How can a small protein grip a surface where aromatic rings, which favor burial, sit beside charged side chains, which need water or a polar partner? That is the challenge of this site on a DUF4258 domain-containing protein from Bacteroidota. The binder is a nanobody, numbered sequentially rather than by an antibody scheme.

Target: MLFEYSNHCLEQMHVRNISKQIIDSVMNKPDSIIYEKNKQQIYQKVTGQYLYRVFVNANRIPTLIKTVYKTSKISKYKTL

Starting nanobody: EVQLVESGGGLVQAGGSLRLSCVASGILSDYNNMAWYRQPPGNERDWVATIIDDDTSYADSVKGRFTVSRDNAKNTLYLQMNSLEPEDTATYYCWDFWDDIWGQGTLVTVSS

In silico complex, binder last:
């Protein structure tokens, strides 16, 4: 899957110590995808102790990754 | 049409505090996916803080001094700035990164 990183996403990946390899794993084999309005999507995957949430805009080609973060509060997001 | 409007900027002495607000004008936007940026005079915009749902993160230069929060009843994003330094002088912007909407900015000037 081809995608681009926003500058904000690159900053957040650095601050949160999230690698491009983790992003590739989430985007190619997500555990779930939340579909929002205007082709906004949240790709989610549990890796280790964290749920990774990748926020994407699929309105353009290549798909733009807006931001990413990880959370240990896994159950909060998997029920929806 | 939705616009973001920052307020609360002004002149403050070093060591002081300010609380910035960011309110959507018109039909409310989603405040779950917001960030604060600042642009010092003559420089590029720098990231300050991000809030996604209940997850917050901060640039190293402001950690421990700045706090982002949200009041859902008022549809308002806040930036509480404590222990201000002259290097914090900038125009502060709120940004809806999900919808790519920027506010007009509010000027903060920190004097020594």
């Amino acid at each position: 899957m081809l995608f681009e990183y926003s500058n904000h996403c690159l900053e957040q990946m650095h601050v949160r110590n999230i690698s491009k390899q983790i992003i590739d794993s989430v985007m190619n084999k997500p555990d779930s995808i939340i579909y929002e309005k205007n082709k906004q999507q949240i790709y989610q995957k549990v890796t280790g102790q964290y749920l990774y949430r990748v926020f994407v805009n699929a309105n353009r080609i290549p798909t733009l990754i807006k931001t990413v973060y990880k959370t240990s509060k896994i159950s909060k997001y998997k029920t929806l | 049409e939705v616009q973001l409007v920052e307020s609360g900027g002004g002149l403050v002495q070093a060591g002081g505090s300010l609380r910035l607000s960011c309110v959507a004008s018109g039909i409310l936007s989603d405040y779950n996916n917001m960030a604060w940026y600042r642009q010092p005079p003559g420089n590029e915009r720098d990231w300050v803080a991000t809030i996604i749902d209940d997850d917050t993160s901060y640039a190293d230069s402001v950690k421990g001094r700045f706090t982002v929060s949200r009041d859902n009843a008022k549809n308002t994003l806040y930036l509480q700035m404590n222990s201000l330094e002259p290097e914090d002088t900038a125009t502060y912007y709120c940004w809806d990164f999900w919808d790519d909407i920027w506010g007009q900015g509010t000027l903060v000037t920190v004097s020594s």

All structures here are computed models, and the binding outcomes are predictions drawn from them, not measurements. Each mutant is made from, and compared with, the best design so far, called the reference.

Problem: Asp53, in the binder's CDR2 loop, forms a salt bridge with target Arg53. Will glutamate in place of Asp53 let the binder engage more strongly?

Solution: No, predicted binding is about as strong, so the reference stands. Glutamate keeps the bridge, which apparently tolerates either length of acid, and binder Phe97 gains contact with target His8.

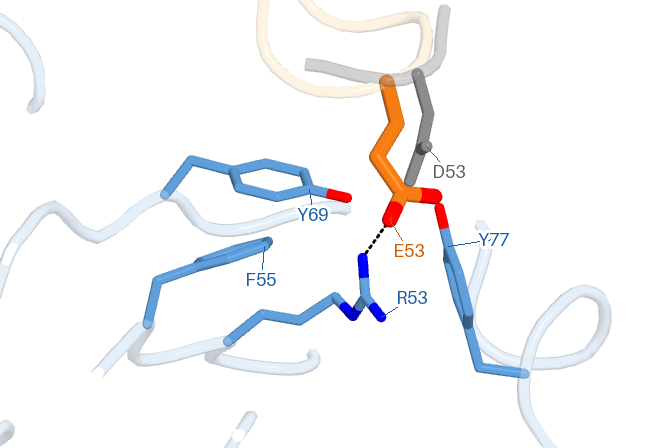
Glutamate (orange) in place of Asp53 (gray), with target Arg53, Phe55, Tyr69 and Tyr77 (blue). Throughout, dashed lines are the polar contacts of just the one model drawn; some don't hold up in repeat predictions, and the text doesn't count them.

Problem: Binder Asn32, in CDR1, has no lasting target contact. True or false: with aspartate in place of Asn32, the mutant binds less well than the reference.

Solution: False; it is predicted to bind about as well, and is not kept. Aspartate also finds no partner, which probably makes its charge unimportant.

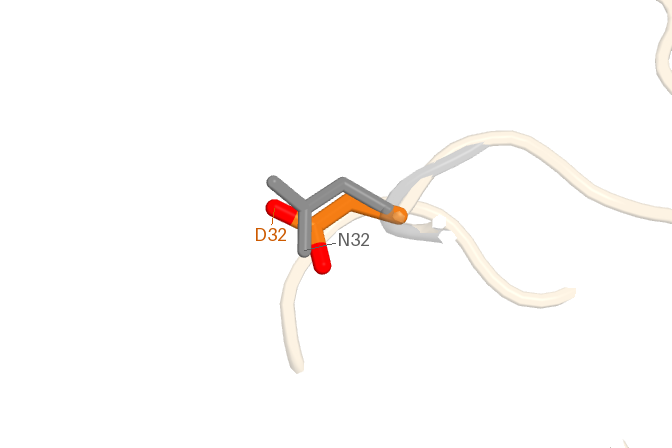
Aspartate in place of Asn32, with no target residue near enough to show.

Problem: Binder Asn33, in CDR1, only grazes target Phe55. Is isoleucine in place of Asn33 a gain-of-affinity mutation?

Solution: No, predicted affinity is essentially unchanged, and the reference stays. Isoleucine rests against that ring, while contacts elsewhere come and go, perhaps cancelling any benefit.

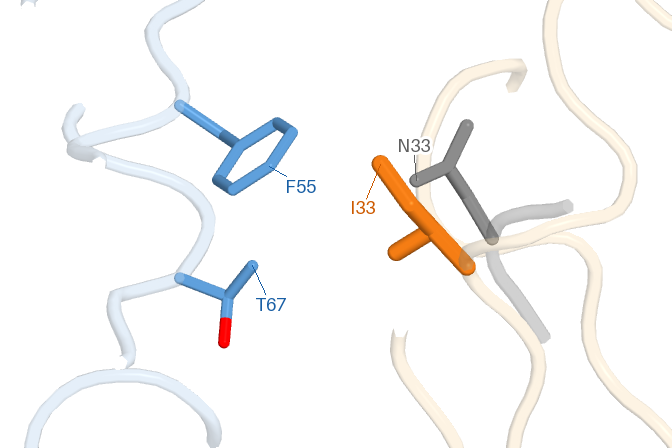
Isoleucine in place of Asn33, beside target Phe55 and Thr67.

Problem: A mutant has alanine in place of Asn33, phenylalanine in place of Asp55 (CDR2) and tryptophan in place of Phe97 (CDR3). Asn33 grazes target Phe55; Asp55 pairs with target Arg16 and touches Tyr69; Phe97 contacts target Thr67 and makes a backbone hydrogen bond with Lys66. Do these mutations compromise binding?

Solution: Yes, predicted binding is far worse. The modelled arrangement is unreliable, so contacts cannot assign the blame.

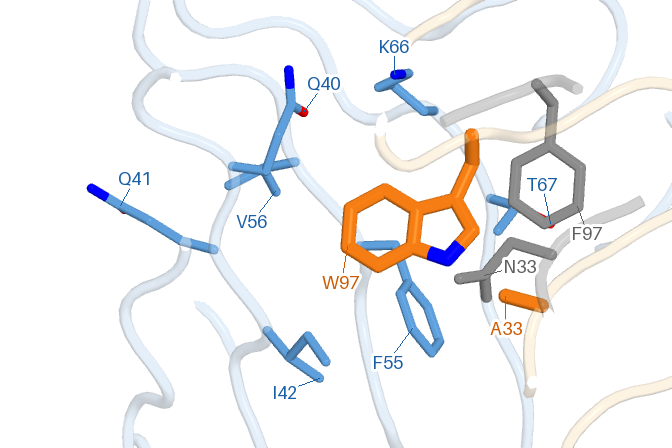
Tryptophan in place of Phe97 and alanine in place of Asn33, near target Gln40, Phe55, Lys66 and Thr67.

Problem: Binder Asp99, in CDR3, hydrogen-bonds to target Gln40. What is the effect of serine in place of Asp99?

Solution: Neutral, by prediction, so aspartate stays. Serine hardly reaches Gln40, suggesting that this bond contributes little.

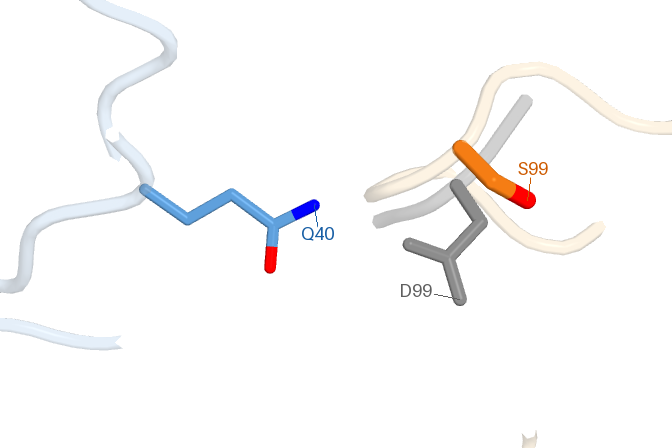
Serine in place of Asp99, with target Gln40.

Problem: Will alanine in place of Asn33, which brushes target Phe55, let the binder engage more strongly?

Solution: No, expected binding is similar, and the reference holds. Alanine makes no stable contact, and binder Trp98 trades target Val56 for Ile42. With isoleucine also neutral, position 33 seems permissive.

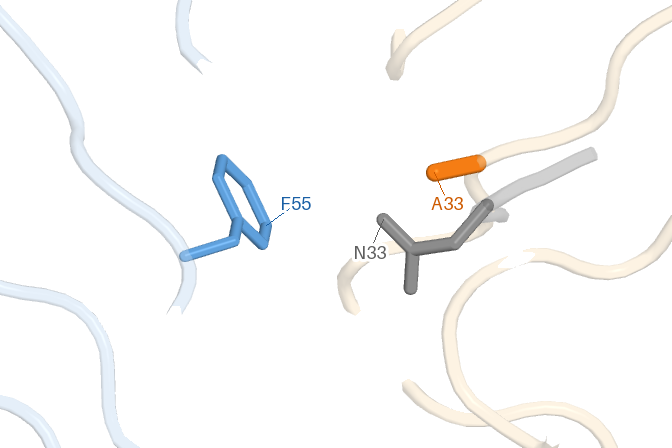
Alanine in place of Asn33, near target Phe55.

Problem: A mutant has tyrosine in place of Thr50 and aspartate in place of Ser57, both in CDR2, plus leucine in place of Trp98 in CDR3. Thr50 skims target His8 and Gln12; Ser57 hydrogen-bonds to target Gln12 and Arg16; Trp98 hydrogen-bonds to target Gln40 and lies against Phe55, Val56 and Lys66. True or false: it binds less well than the reference.

Solution: True, it is predicted to bind less well. Its placement is uncertain; losing the broad tryptophan ring is one plausible cause.

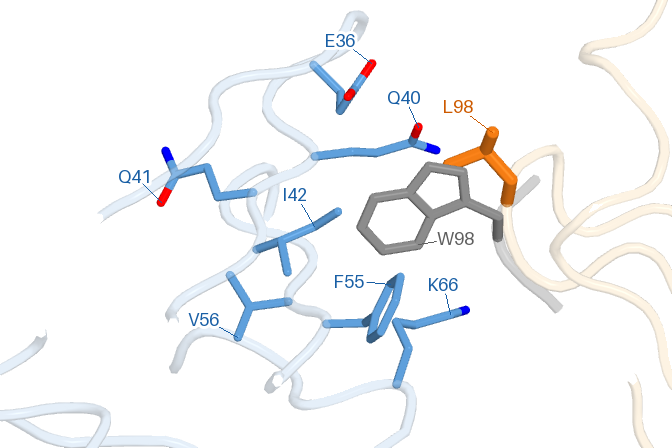
Leucine in place of Trp98, overlaid on the reference pose, with target Gln40, Phe55, Val56 and Lys66.

Problem: Binder Trp98 spans target Gln40, Phe55, Val56 and Lys66. Is histidine in place of Trp98 a gain-of-affinity mutation?

Solution: No, it reduces predicted affinity, and no dependable complex emerges. The smaller, more polar ring probably cannot cover the target's strands as tryptophan does.

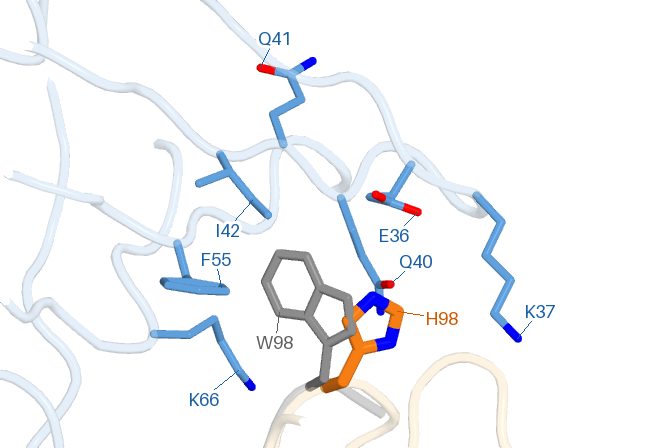
Histidine in place of Trp98, overlaid on the reference pose, with target Glu36, Gln40, Phe55 and Lys66.

Problem: Binder Asp55 forms a salt bridge with target Arg16 and leans on Tyr69. Does valine in place of Asp55 compromise binding?

Solution: Yes, computed binding weakens. Valine keeps the Tyr69 contact but loses the bridge, suggesting that the arginine needs a polar partner here.

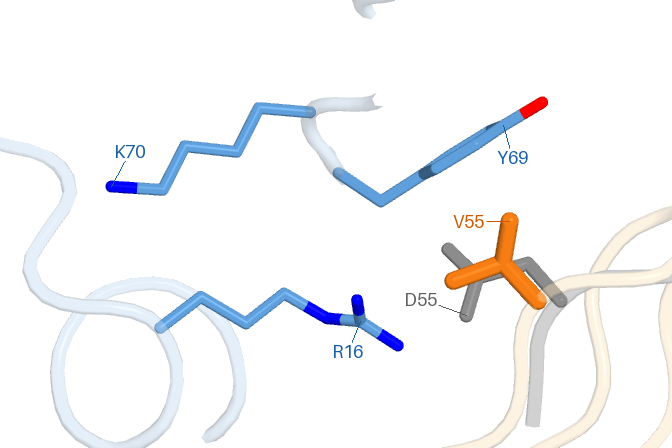
Valine in place of Asp55, with target Arg16, Tyr69 and Lys70.

Problem: A mutant has glutamate in place of Asp54 (CDR2), alanine in place of Trp95 (CDR3) and tyrosine in place of Trp98. Asp54 pairs with target Lys73 and Lys76, Trp95 touches target His8, and Trp98 covers the patch around target Gln40. What is the effect?

Solution: Negative, by prediction. The new contacts are unclear; shrinking either tryptophan could cost buried surface, but no mutation is isolated.

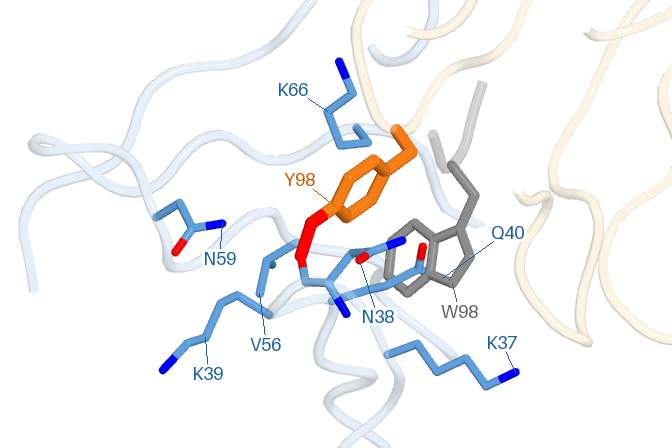
Tyrosine in place of Trp98, near target Lys37, Gln40, Val56 and Lys66.

Problem: Binder Asp54 makes salt bridges with target Lys73 and Lys76. Will isoleucine in place of Asp54 strengthen engagement?

Solution: No, the mutant is expected to engage less strongly. Its position is unresolved, but a hydrocarbon cannot pair with lysines, which likely explains the loss.

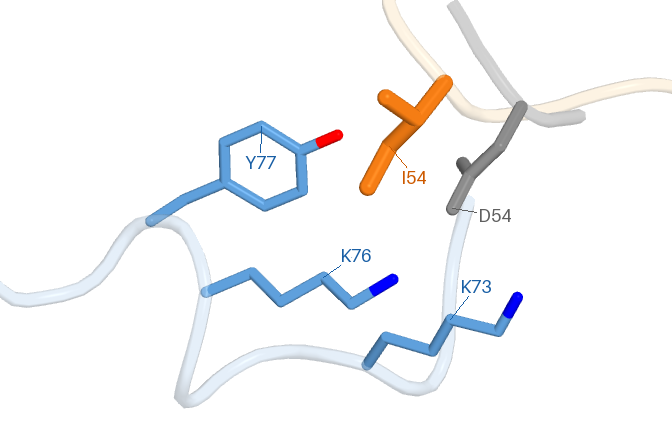
Isoleucine in place of Asp54, with target Lys73, Lys76 and Tyr77.

Problem: A mutant has glycine in place of Asp55, arginine in place of Phe97 and tryptophan in place of Asp99. Asp55 contacts target Arg16 and Tyr69, Phe97 target Lys66 and Thr67, and Asp99 target Gln40. True or false: it binds less well than the reference.

Solution: True, predicted binding is much weaker, with no trustworthy geometry. Removing acids and adding arginine may suit this basic site poorly, though the individual effects are unknown.

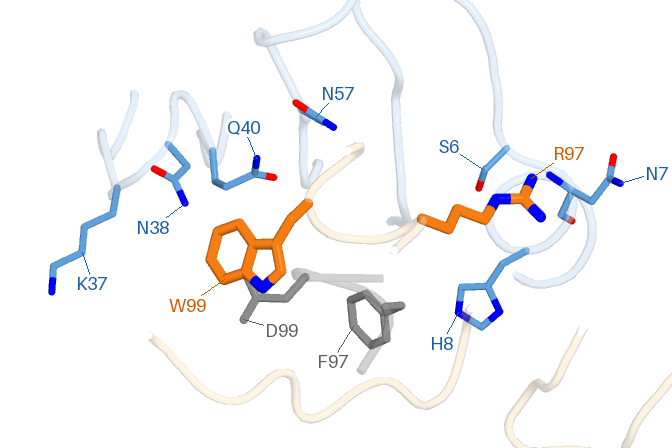
Tryptophan in place of Asp99 and arginine in place of Phe97, near target His8, Lys37 and Gln40.

Problem: A mutant has glutamate in place of Asp53, serine in place of Asp55 and asparagine in place of Asp99. Asp53 contacts target Arg53, Asp55 target Arg16 and Tyr69, and Asp99 target Gln40. Is this a gain-of-affinity combination?

Solution: Yes, predicted affinity improves, and this mutant becomes the reference. Glu53 keeps its bridge and hydrogen-bonds to target Tyr77. Ser55 hydrogen-bonds to target Arg16, as valine cannot, and still touches Tyr69, while Asn99 only skims target Gln40. Binder Thr50 takes over from framework Tyr37 in hydrogen-bonding to target His8. No single mutation earns the credit, and the glutamate alone is neutral.

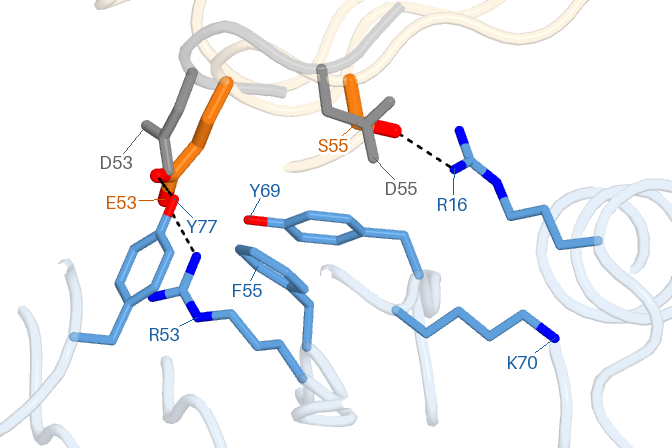
Glutamate in place of Asp53 and serine in place of Asp55, with target Arg16, Arg53, Tyr69 and Tyr77.

Problem: Binder Phe97 now lies against target His8 and Thr67, with a backbone hydrogen bond to Lys66. Does tryptophan in place of Phe97 compromise binding?

Solution: No, it is a predicted improvement and joins the reference. Tryptophan keeps those contacts and reaches target Phe55, which binder Asn33 relinquishes; the larger ring probably fills the space better. This casts suspicion on phenylalanine at binder position 55 in the earlier Trp97 mutant, although the backgrounds differ.

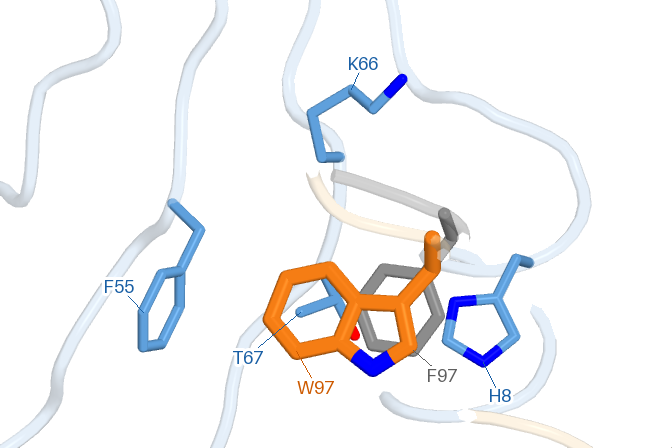
Tryptophan in place of Phe97, with target His8, Phe55, Lys66 and Thr67.

Problem: A mutant has glutamine in place of Glu53, proline in place of Asp54 and isoleucine in place of Ser57. The acids pair with target Arg53 and Lys76 respectively, and Ser57 hydrogen-bonds to target Gln12 and Arg16. What is the effect?

Solution: Negative, and the predicted loss is large. The binder cannot be placed reliably. Lost charge pairs, lost hydrogen bonds and proline's constrained backbone may all contribute.

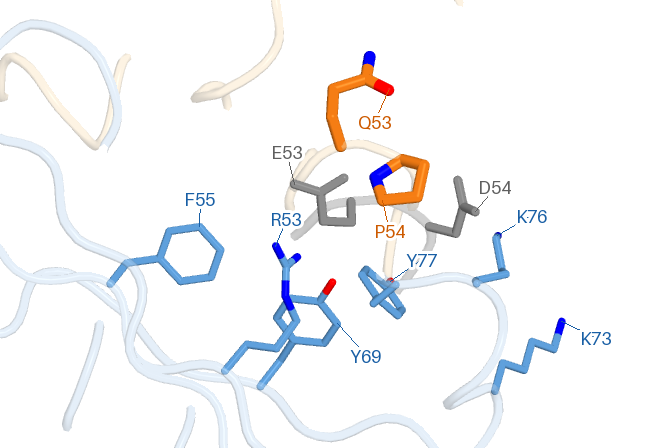
Glutamine in place of Glu53 and proline in place of Asp54, near target Arg53, Tyr69, Lys73 and Lys76.

Problem: Binder Ile52, in CDR2, nestles against target Phe55, Thr67 and Tyr69. Will asparagine in place of Ile52 let the binder engage more strongly?

Solution: No, predicted engagement is far weaker, without a well-defined complex. An amide is costly to strip of water and probably fits this aromatic patch poorly.

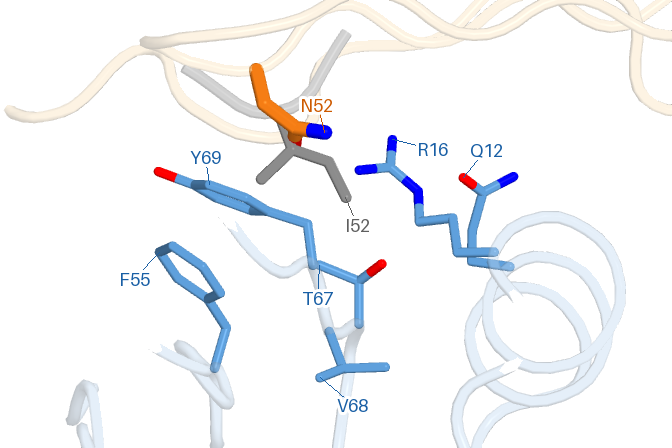
Asparagine in place of Ile52, near target Phe55, Thr67 and Tyr69.

The best design overall carries Glu53, Ser55, Trp97 and Asn99. Its interface is modelled with confidence, and it is predicted to bind far better than the start.

Final nanobody: EVQLVESGGGLVQAGGSLRLSCVASGILSDYNNMAWYRQPPGNERDWVATIIEDSTSYADSVKGRFTVSRDNAKNTLYLQMNSLEPEDTATYYCWDWWNDIWGQGTLVTVSS

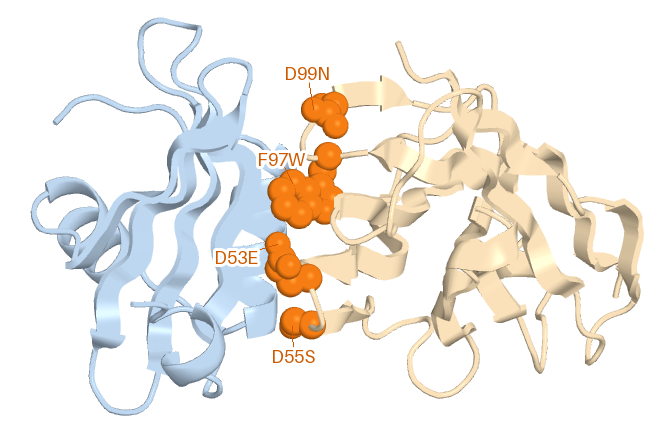
The final complex, with the target pale blue, the binder pale orange and the mutated side chains as orange spheres.

The predictions favor a binder with a nonpolar center: Ile52 against target Phe55 and Tyr69, Trp97 across target His8, Phe55 and Thr67, and Trp98 over target Gln40, Val56 and Lys66. Around it they favor polar partners in CDR2: an acid at 53 for target Arg53, aspartate at 54 for target Lys76, and small hydrogen-bonding side chains at 55 and 57 for target Arg16, although position 57 is never varied alone.

Binder positions 32, 33 and 99 tolerate the single mutations tried. The changes to avoid, on these predictions, are making binder position 52 polar, shrinking Trp98, and putting hydrocarbon side chains at 54 or 55, where the target presents positive charge.